Biochemist: The target is a DUF982 domain-containing protein from Shinella: MRVPVLVDWPASVIVNLDELGGPQIVGSTREAAFLLMQFWPTRRGQAFGEALRLCADALDAHVDPKVARRAFLKAAEEAGIVVRLH

The starting antibody Fv, numbered sequentially along each chain, is: VH: EVQLVQSGAEVKKPGESLKISCKGSGYTGSINGIGWVRQMPGKGLEWMGIIKLDTSFTRYSPSFQGQVTISADKSITTAYLQWSSLKASDTAMYYCARFELTGSPSILHWGQGTLVTVSS VL: DIVMTQTPLSSPVTLGQPASISCRSSQSLLDLGGLSMLYWLQQRPGQPPRLLIYEISKRYSGVPDRFSGSGAGTDFTLKISRVEAEDVGVYYCMQLRMFIGTFGGGTKVEIK

Structure prediction before any mutation:
């Protein structure tokens, strides 16, 4: 049995995606990859491209999922969709 | 295992309204949704549409857009499929299916089905 | 919509012999890190569908290892290495890209 990736992040990232009706709670690399590939508001940007690469690497167990989380957060900041909690 | 529980069979007449339900458990803020699938007698499976319980985001298959209403009540983890005016051609088995994208796998769980019979 | 074309329509098989079911999508289903929402479902007579294979090749919990999925891009295959009586039913491929799902037309597996 292969256990190739961690499936949950230690803390979620919340992003606002109007196409999906508002805030999305993202707690894993798989969810992040899904949103980047299918619902991201832009296909251009250095942070977006890096998040795609690092999420793919994390899914292949080449990088720590925390690195993918950080990259995803930067892509969300770049796209202006991060939701802050009070 | 009873993960998705659908409401019971229905016998209706053309022109009547109907709302059937699919109740799940364990929904979180994760990427997931409830899809509805029609199976007409002796036929294959047809995708009708999906709803995310957290945001009520809804997306219909083109052939079902405007034919049914998919809705949800997240406080009781329940999705609904609704007709305002049933036709005999709505006679079918209706399944709900839960998609989860949290955890290791993307998983598809199915309800037991709700048989809807529409006849005069 | 992505059209899923499934062959054969019917697969009569002698017990213990293999079966192979093909599914072709009208568009590529490639996603990041193999995250393809390509599923194989089994519907036994009189029962709801059940998940066999997800993400092209991964067996769902409790599915016997005689079931295997493979493929990439637009071409996908479900194989049953040794068909048993309990495998009688209809098999569907399914995709769910962008939350717009479509099914193949189904393949009836039956014992001859």

What does the site look like?

Structural biologist: Target helices present hydrophobic A33, F34, L35, M37, F39, L52 and A56 alongside polar R30, E31 and Q38. A loop and strand add E19 through I25. All structures here, and all verdicts on binding, are computed rather than measured.

Biochemist: Light-chain L30, in CDR-L1, has no persistent target contact. Which direction does binding move with L30P?

Structural biologist: Upward, in the prediction, so this candidate becomes the parent sequence. The proline only grazes target M37, but heavy-chain F99 now rests against target F34. Proline restricts the backbone, so it may help by shaping the loop.

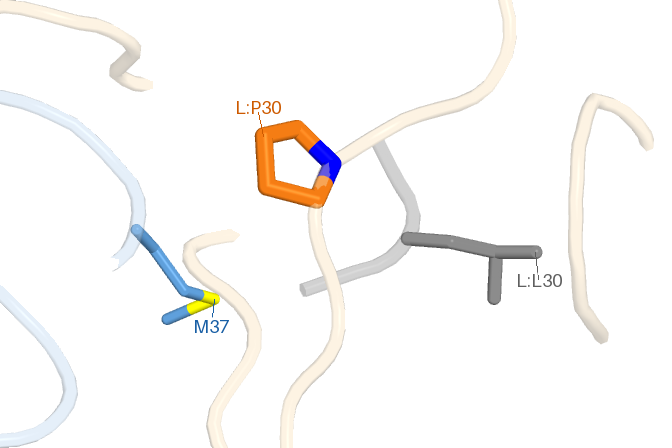
Light-chain L30P near target M37, with the old side chain gray, the new one orange and the target blue. The close-ups each come from a single predicted structure, whose polar contacts are dashed; some don't hold up in repeat predictions, and the text doesn't count them.

Biochemist: Heavy-chain L101, in CDR-H3, lies against target F34. True or false: L101D strengthens binding.

Structural biologist: False; predicted binding gets far weaker, and the antibody cannot be placed reliably. Putting a carboxylate against an aromatic ring probably sacrifices hydrophobic contact while stripping water from a charge.

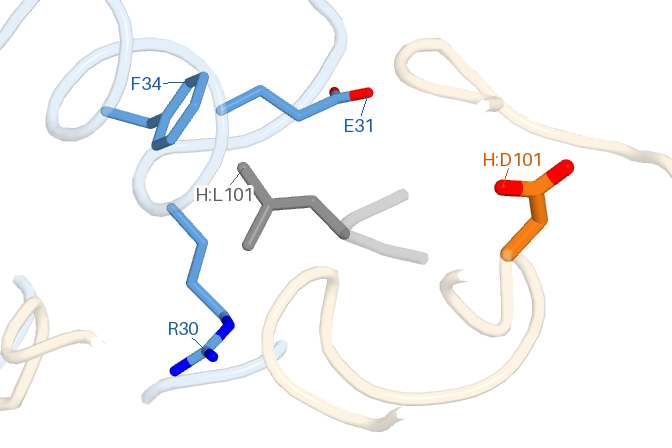
Heavy-chain L101D laid onto the parent sequence's pose, with target R30, E31 and F34.

Biochemist: In which direction does L101Y, replacing that same heavy-chain leucine, push binding?

Structural biologist: Downward, as modelled. Tyrosine still meets target F34, but heavy-chain I31 loses contact with target E31. The larger ring may displace its neighbors, so leucine stays.

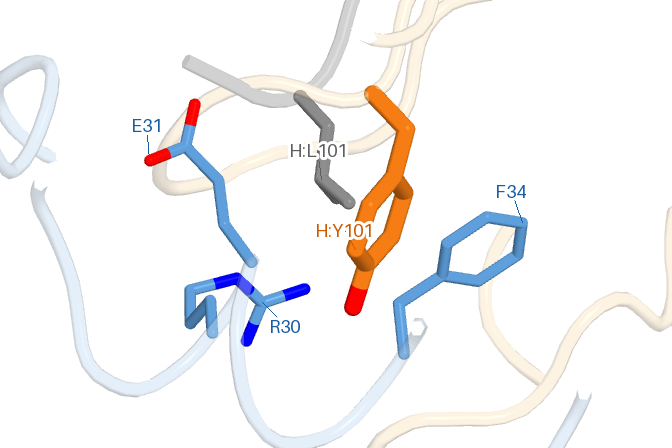
Heavy-chain L101Y with target R30, E31 and F34.

Biochemist: Heavy-chain F99, in CDR-H3, also touches target F34. Is F99H expected to keep, gain or lose binding?

Structural biologist: Likely to lose it. Histidine retains the contact, but its smaller, more polar ring is presumably a poorer companion for the target's phenylalanine.

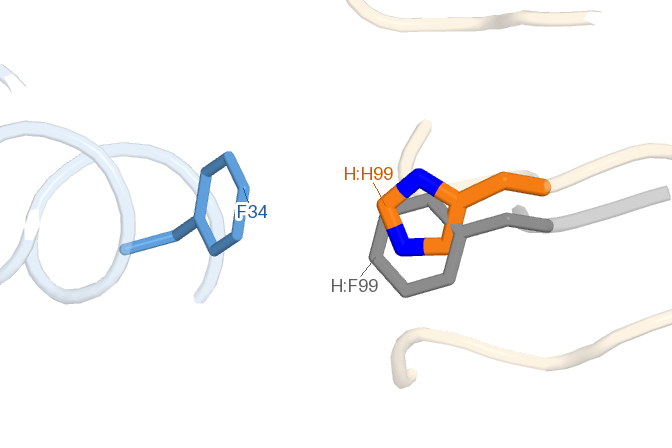
Heavy-chain F99H with target F34.

Biochemist: Heavy-chain I31, in CDR-H1, sits against target E31, F34 and L35. Does I31T improve recognition?

Structural biologist: No, predicted recognition worsens sharply, and no dependable binding arrangement emerges. Threonine is branched like isoleucine, but is shorter and carries a hydroxyl, which probably covers this hydrophobic patch poorly.

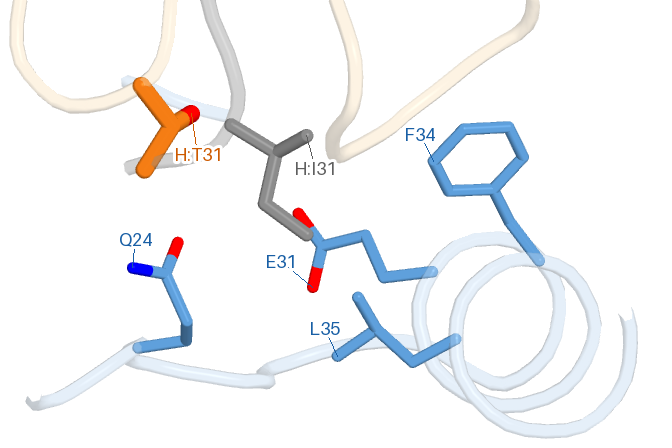
Heavy-chain I31T with target Q24, E31, F34 and L35.

Biochemist: Light-chain L96, in CDR-L3, just brushes target Q38. Is the L96I candidate a weaker or stronger partner?

Structural biologist: Apparently neither, by the prediction. Isoleucine makes the same glancing contact, so rearranging the branch seems to matter little. The parent sequence keeps leucine.

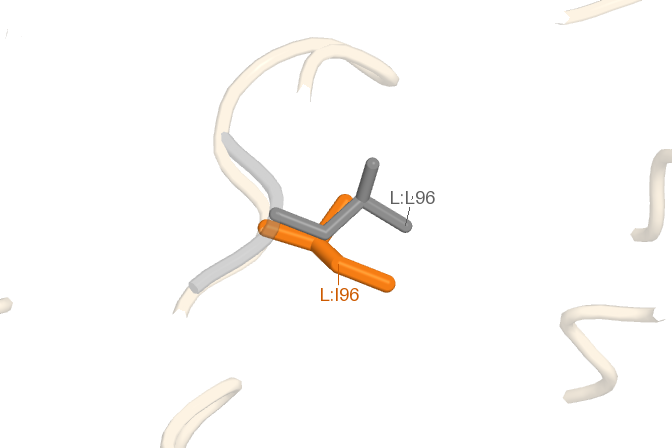
Light-chain L96I, with no target residue close enough to draw.

Biochemist: Light-chain L32, in CDR-L1, nestles among target A33, M37, L52 and A56. Which way does binding move with L32M?

Structural biologist: Downward, in the model. Methionine keeps those contacts and also reaches target C55 and L59, so the contacts alone don't explain the loss. Its flexible chain may cost more to immobilize, or fit less snugly than leucine.

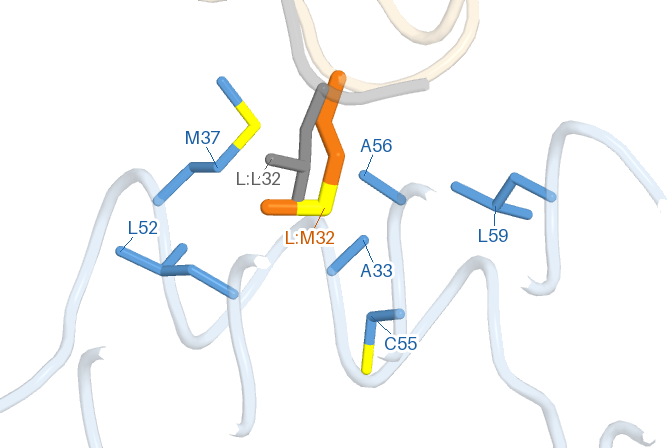
Light-chain L32M with target A33, M37, L52, C55, A56 and L59.

Biochemist: Heavy-chain F57, in CDR-H2, leans on target E19 and L20. True or false: F57I strengthens binding.

Structural biologist: True, predicted binding improves, and the mutation joins the parent sequence. Isoleucine touches target L20 but leaves E19. Heavy-chain R59 gains a hydrogen bond to the backbone of target E19, and the heavy-chain L101 backbone gains one to target R30. Removing the ring may let the arginine approach while preserving hydrophobic contact.

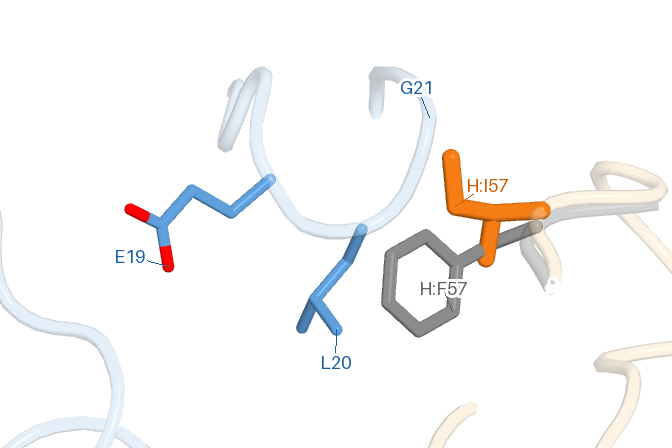
Heavy-chain F57I with target E19, L20 and G21.

Biochemist: Heavy-chain P105, in CDR-H3, makes no lasting contact with the target. In which direction does P105E push binding?

Structural biologist: Upward, as computed, and this mutation is carried forward too. The glutamate's backbone hydrogen-bonds to target R30, as does that of heavy-chain T102, while the bond from heavy-chain L101 disappears. Removing proline may let the loop settle around the arginine. The negative charge could help, but it forms no salt bridge in the model.

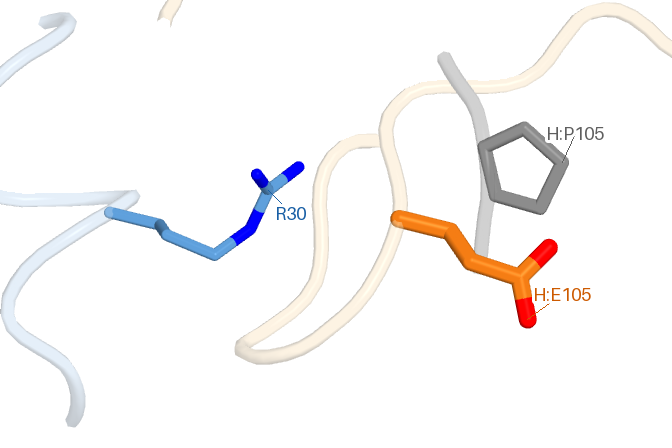
Heavy-chain P105E with target R30.

Biochemist: Heavy-chain L101 now contacts target R30, E31 and F34. Should I expect L101F to keep, gain or lose binding?

Structural biologist: It is expected to lose binding. Phenylalanine touches the same residues, but light-chain M98 no longer lies against target Q38. Together with the aspartate and tyrosine candidates, this suggests a place for a hydrophobic side chain less bulky than an aromatic one.

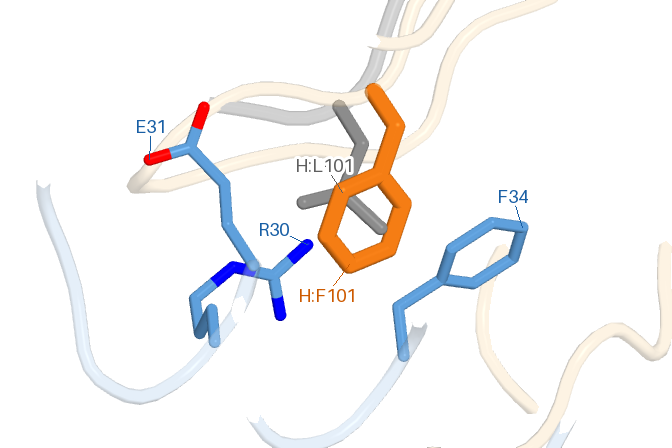
Heavy-chain L101F with target R30, E31 and F34.

Biochemist: Heavy-chain R59, in CDR-H2, forms a salt bridge with target E19 and hydrogen-bonds to its backbone. Does R59K improve recognition?

Structural biologist: No; predicted recognition is about the same. Lysine preserves both interactions, suggesting that either positive side chain can serve. Arginine stays.

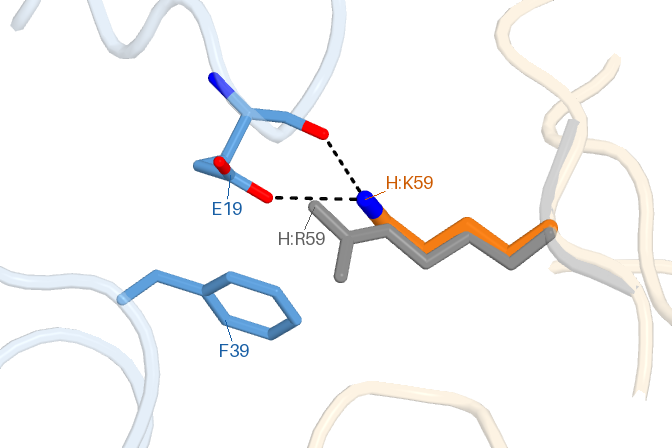
Heavy-chain R59K with target E19 and F39.

Biochemist: Light-chain F99, in CDR-L3, contacts target L20, F34 and F39. Is the F99V candidate a weaker or stronger partner?

Structural biologist: Much weaker, the prediction says. Valine reaches only target F39. Heavy-chain I57 picks up target G21, but hydrogen bonds vanish between heavy-chain K52 and target Q24, and between the heavy-chain T102 and E105 backbones and target R30. The ring probably spans the target's loop and helix, steadying the wider interface.

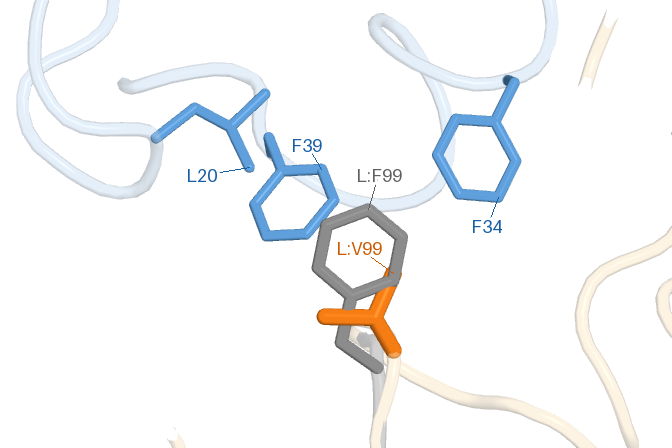
Light-chain F99V with target L20, F34 and F39.

Biochemist: Heavy-chain G103, in CDR-H3, hydrogen-bonds through its backbone to target R30. Which direction does binding move with G103M?

Structural biologist: Nowhere; predicted binding stays roughly flat. Methionine keeps that bond and reaches target L6 and D8, while heavy-chain R59 loses its bond to the target E19 backbone. The changes may cancel, and glycine is retained.

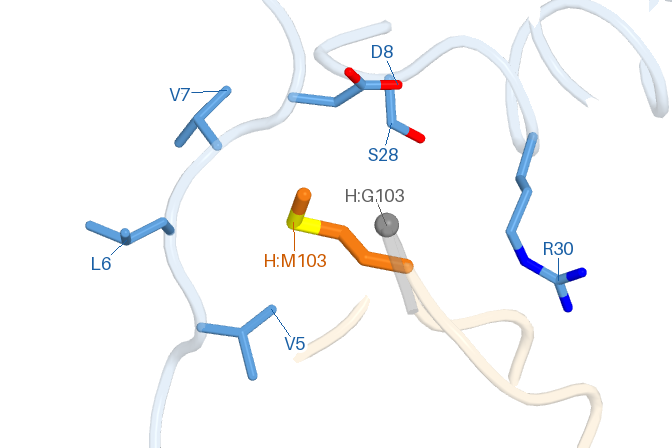
Heavy-chain G103M with target L6, D8, R30 and nearby residues.

Biochemist: Light-chain G33, in CDR-L1, skims target A56 and L59. True or false: G33L strengthens binding.

Structural biologist: False; modelled binding gets far weaker. Leucine presses against target A56, L59 and D60, but contacts disappear between light-chain L32 and target A33, heavy-chain T55 and target L20, and heavy-chain L101 and target R30. The added bulk may prop the surfaces apart, or the loop may need glycine's backbone freedom.

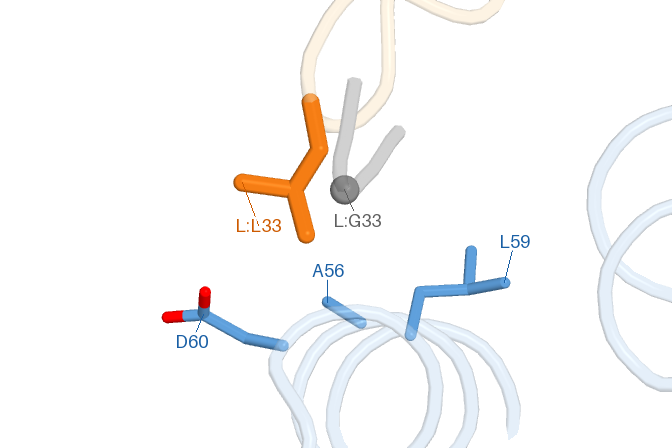
Light-chain G33L with target A56, L59 and D60.

Biochemist: Light-chain L35, in the same loop, touches target R30, A33, F34 and M37. In which direction does L35Y push binding?

Structural biologist: Downward, by the prediction. Tyrosine trades target F34 for L59, and the heavy-chain T102 and E105 backbones lose their bonds to target R30. The ring seems too large to fit without disturbing that network.

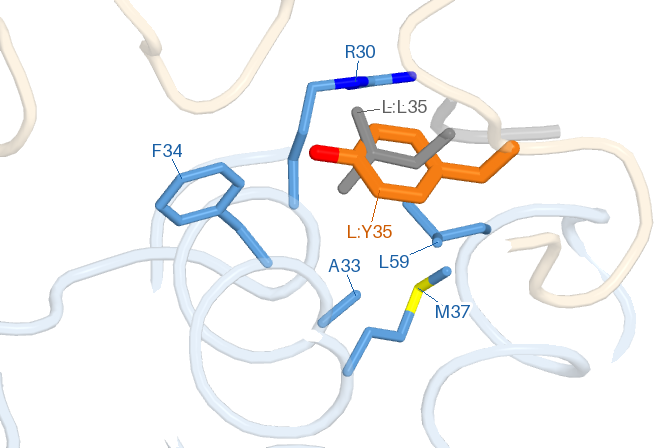
Light-chain L35Y with target R30, A33, F34, M37 and L59.

Biochemist: Light-chain M98, in CDR-L3, lies along target Q38 and F39, its backbone hydrogen-bonded to that glutamine. Is M98K expected to keep, gain or lose binding?

Structural biologist: Likely to keep it. Those contacts persist, and heavy-chain S106 gains a hydrogen bond to target R30. Lysine's hydrocarbon stem probably substitutes for methionine. The parent sequence is unchanged.

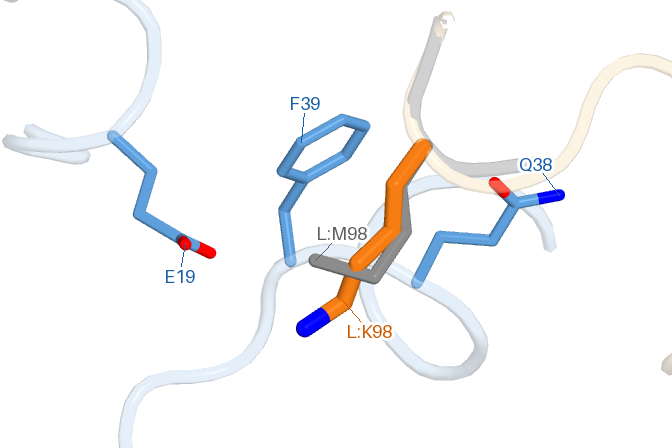
Light-chain M98K with target E19, Q38 and F39.

Biochemist: Light-chain L32 still sits among target A33, M37, L52 and A56. Does L32N improve recognition?

Structural biologist: No, computed recognition worsens. Asparagine touches target A33, M37 and A56, and hydrogen-bonds to the backbone of target L52. That bond probably cannot repay burying a polar amide. As with methionine, leucine's branched hydrophobic shape seems the better fit.

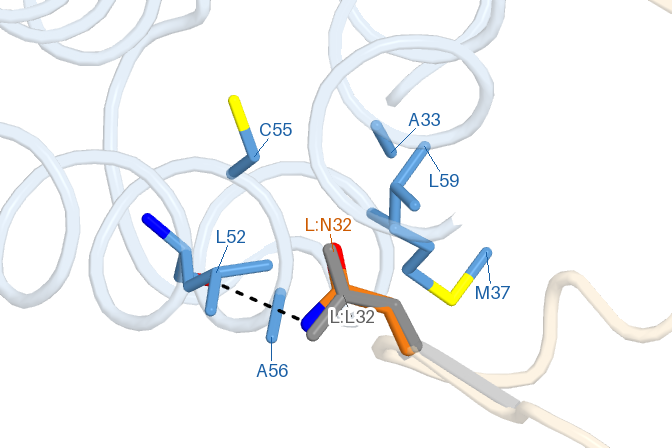
Light-chain L32N with target A33, M37, L52, C55, A56 and L59.

Biochemist: Which candidate ranks best overall?

Structural biologist: The one combining light-chain L30P with heavy-chain F57I and P105E. It is predicted to bind far better than the start, with a confidently modelled interface. Its sequence is: VH: EVQLVQSGAEVKKPGESLKISCKGSGYTGSINGIGWVRQMPGKGLEWMGIIKLDTSITRYSPSFQGQVTISADKSITTAYLQWSSLKASDTAMYYCARFELTGSESILHWGQGTLVTVSS VL: DIVMTQTPLSSPVTLGQPASISCRSSQSLPDLGGLSMLYWLQQRPGQPPRLLIYEISKRYSGVPDRFSGSGAGTDFTLKISRVEAEDVGVYYCMQLRMFIGTFGGGTKVEIK

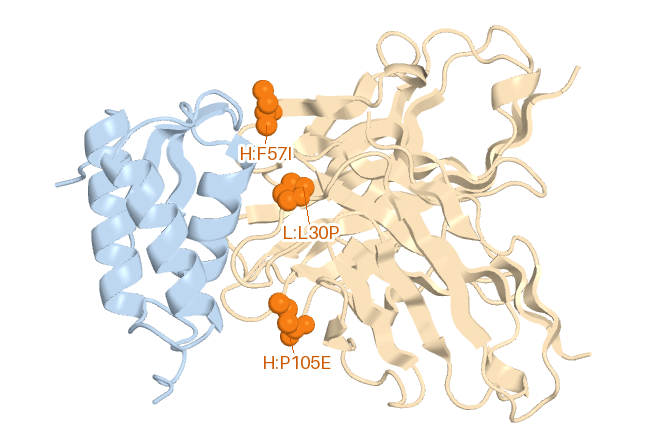
The whole final complex, with the target pale blue, the binder pale orange and side chains that differ from the start as orange spheres.

Biochemist: What does this target want from a binder?

Structural biologist: The predictions favor a closely fitted hydrophobic cover around target F34: isoleucine at heavy-chain 31, leucine at heavy-chain 101 and light-chain 35, and phenylalanine at position 99 of both chains. Beside target M37 and A56, they favor light-chain L32, with proline at light-chain 30 and glycine at light-chain 33.

At target E19 and L20, they favor isoleucine over phenylalanine at heavy-chain 57, and accept arginine or lysine at heavy-chain 59. Target R30 is held by the backbones of heavy-chain T102, G103 and E105, with glutamate preferred to proline at 105. Light-chain E55 also pairs with target R30, and heavy-chain K52 with target Q24, though no candidate tests either.

The predictions disfavor polar or charged replacements in the hydrophobic core, aromatic rings in place of its leucines, shrinking light-chain F99 and adding bulk at light-chain G33. Reaching more target residues is no guarantee of better predicted binding, so judge each mutation also by what happens to the contacts around it.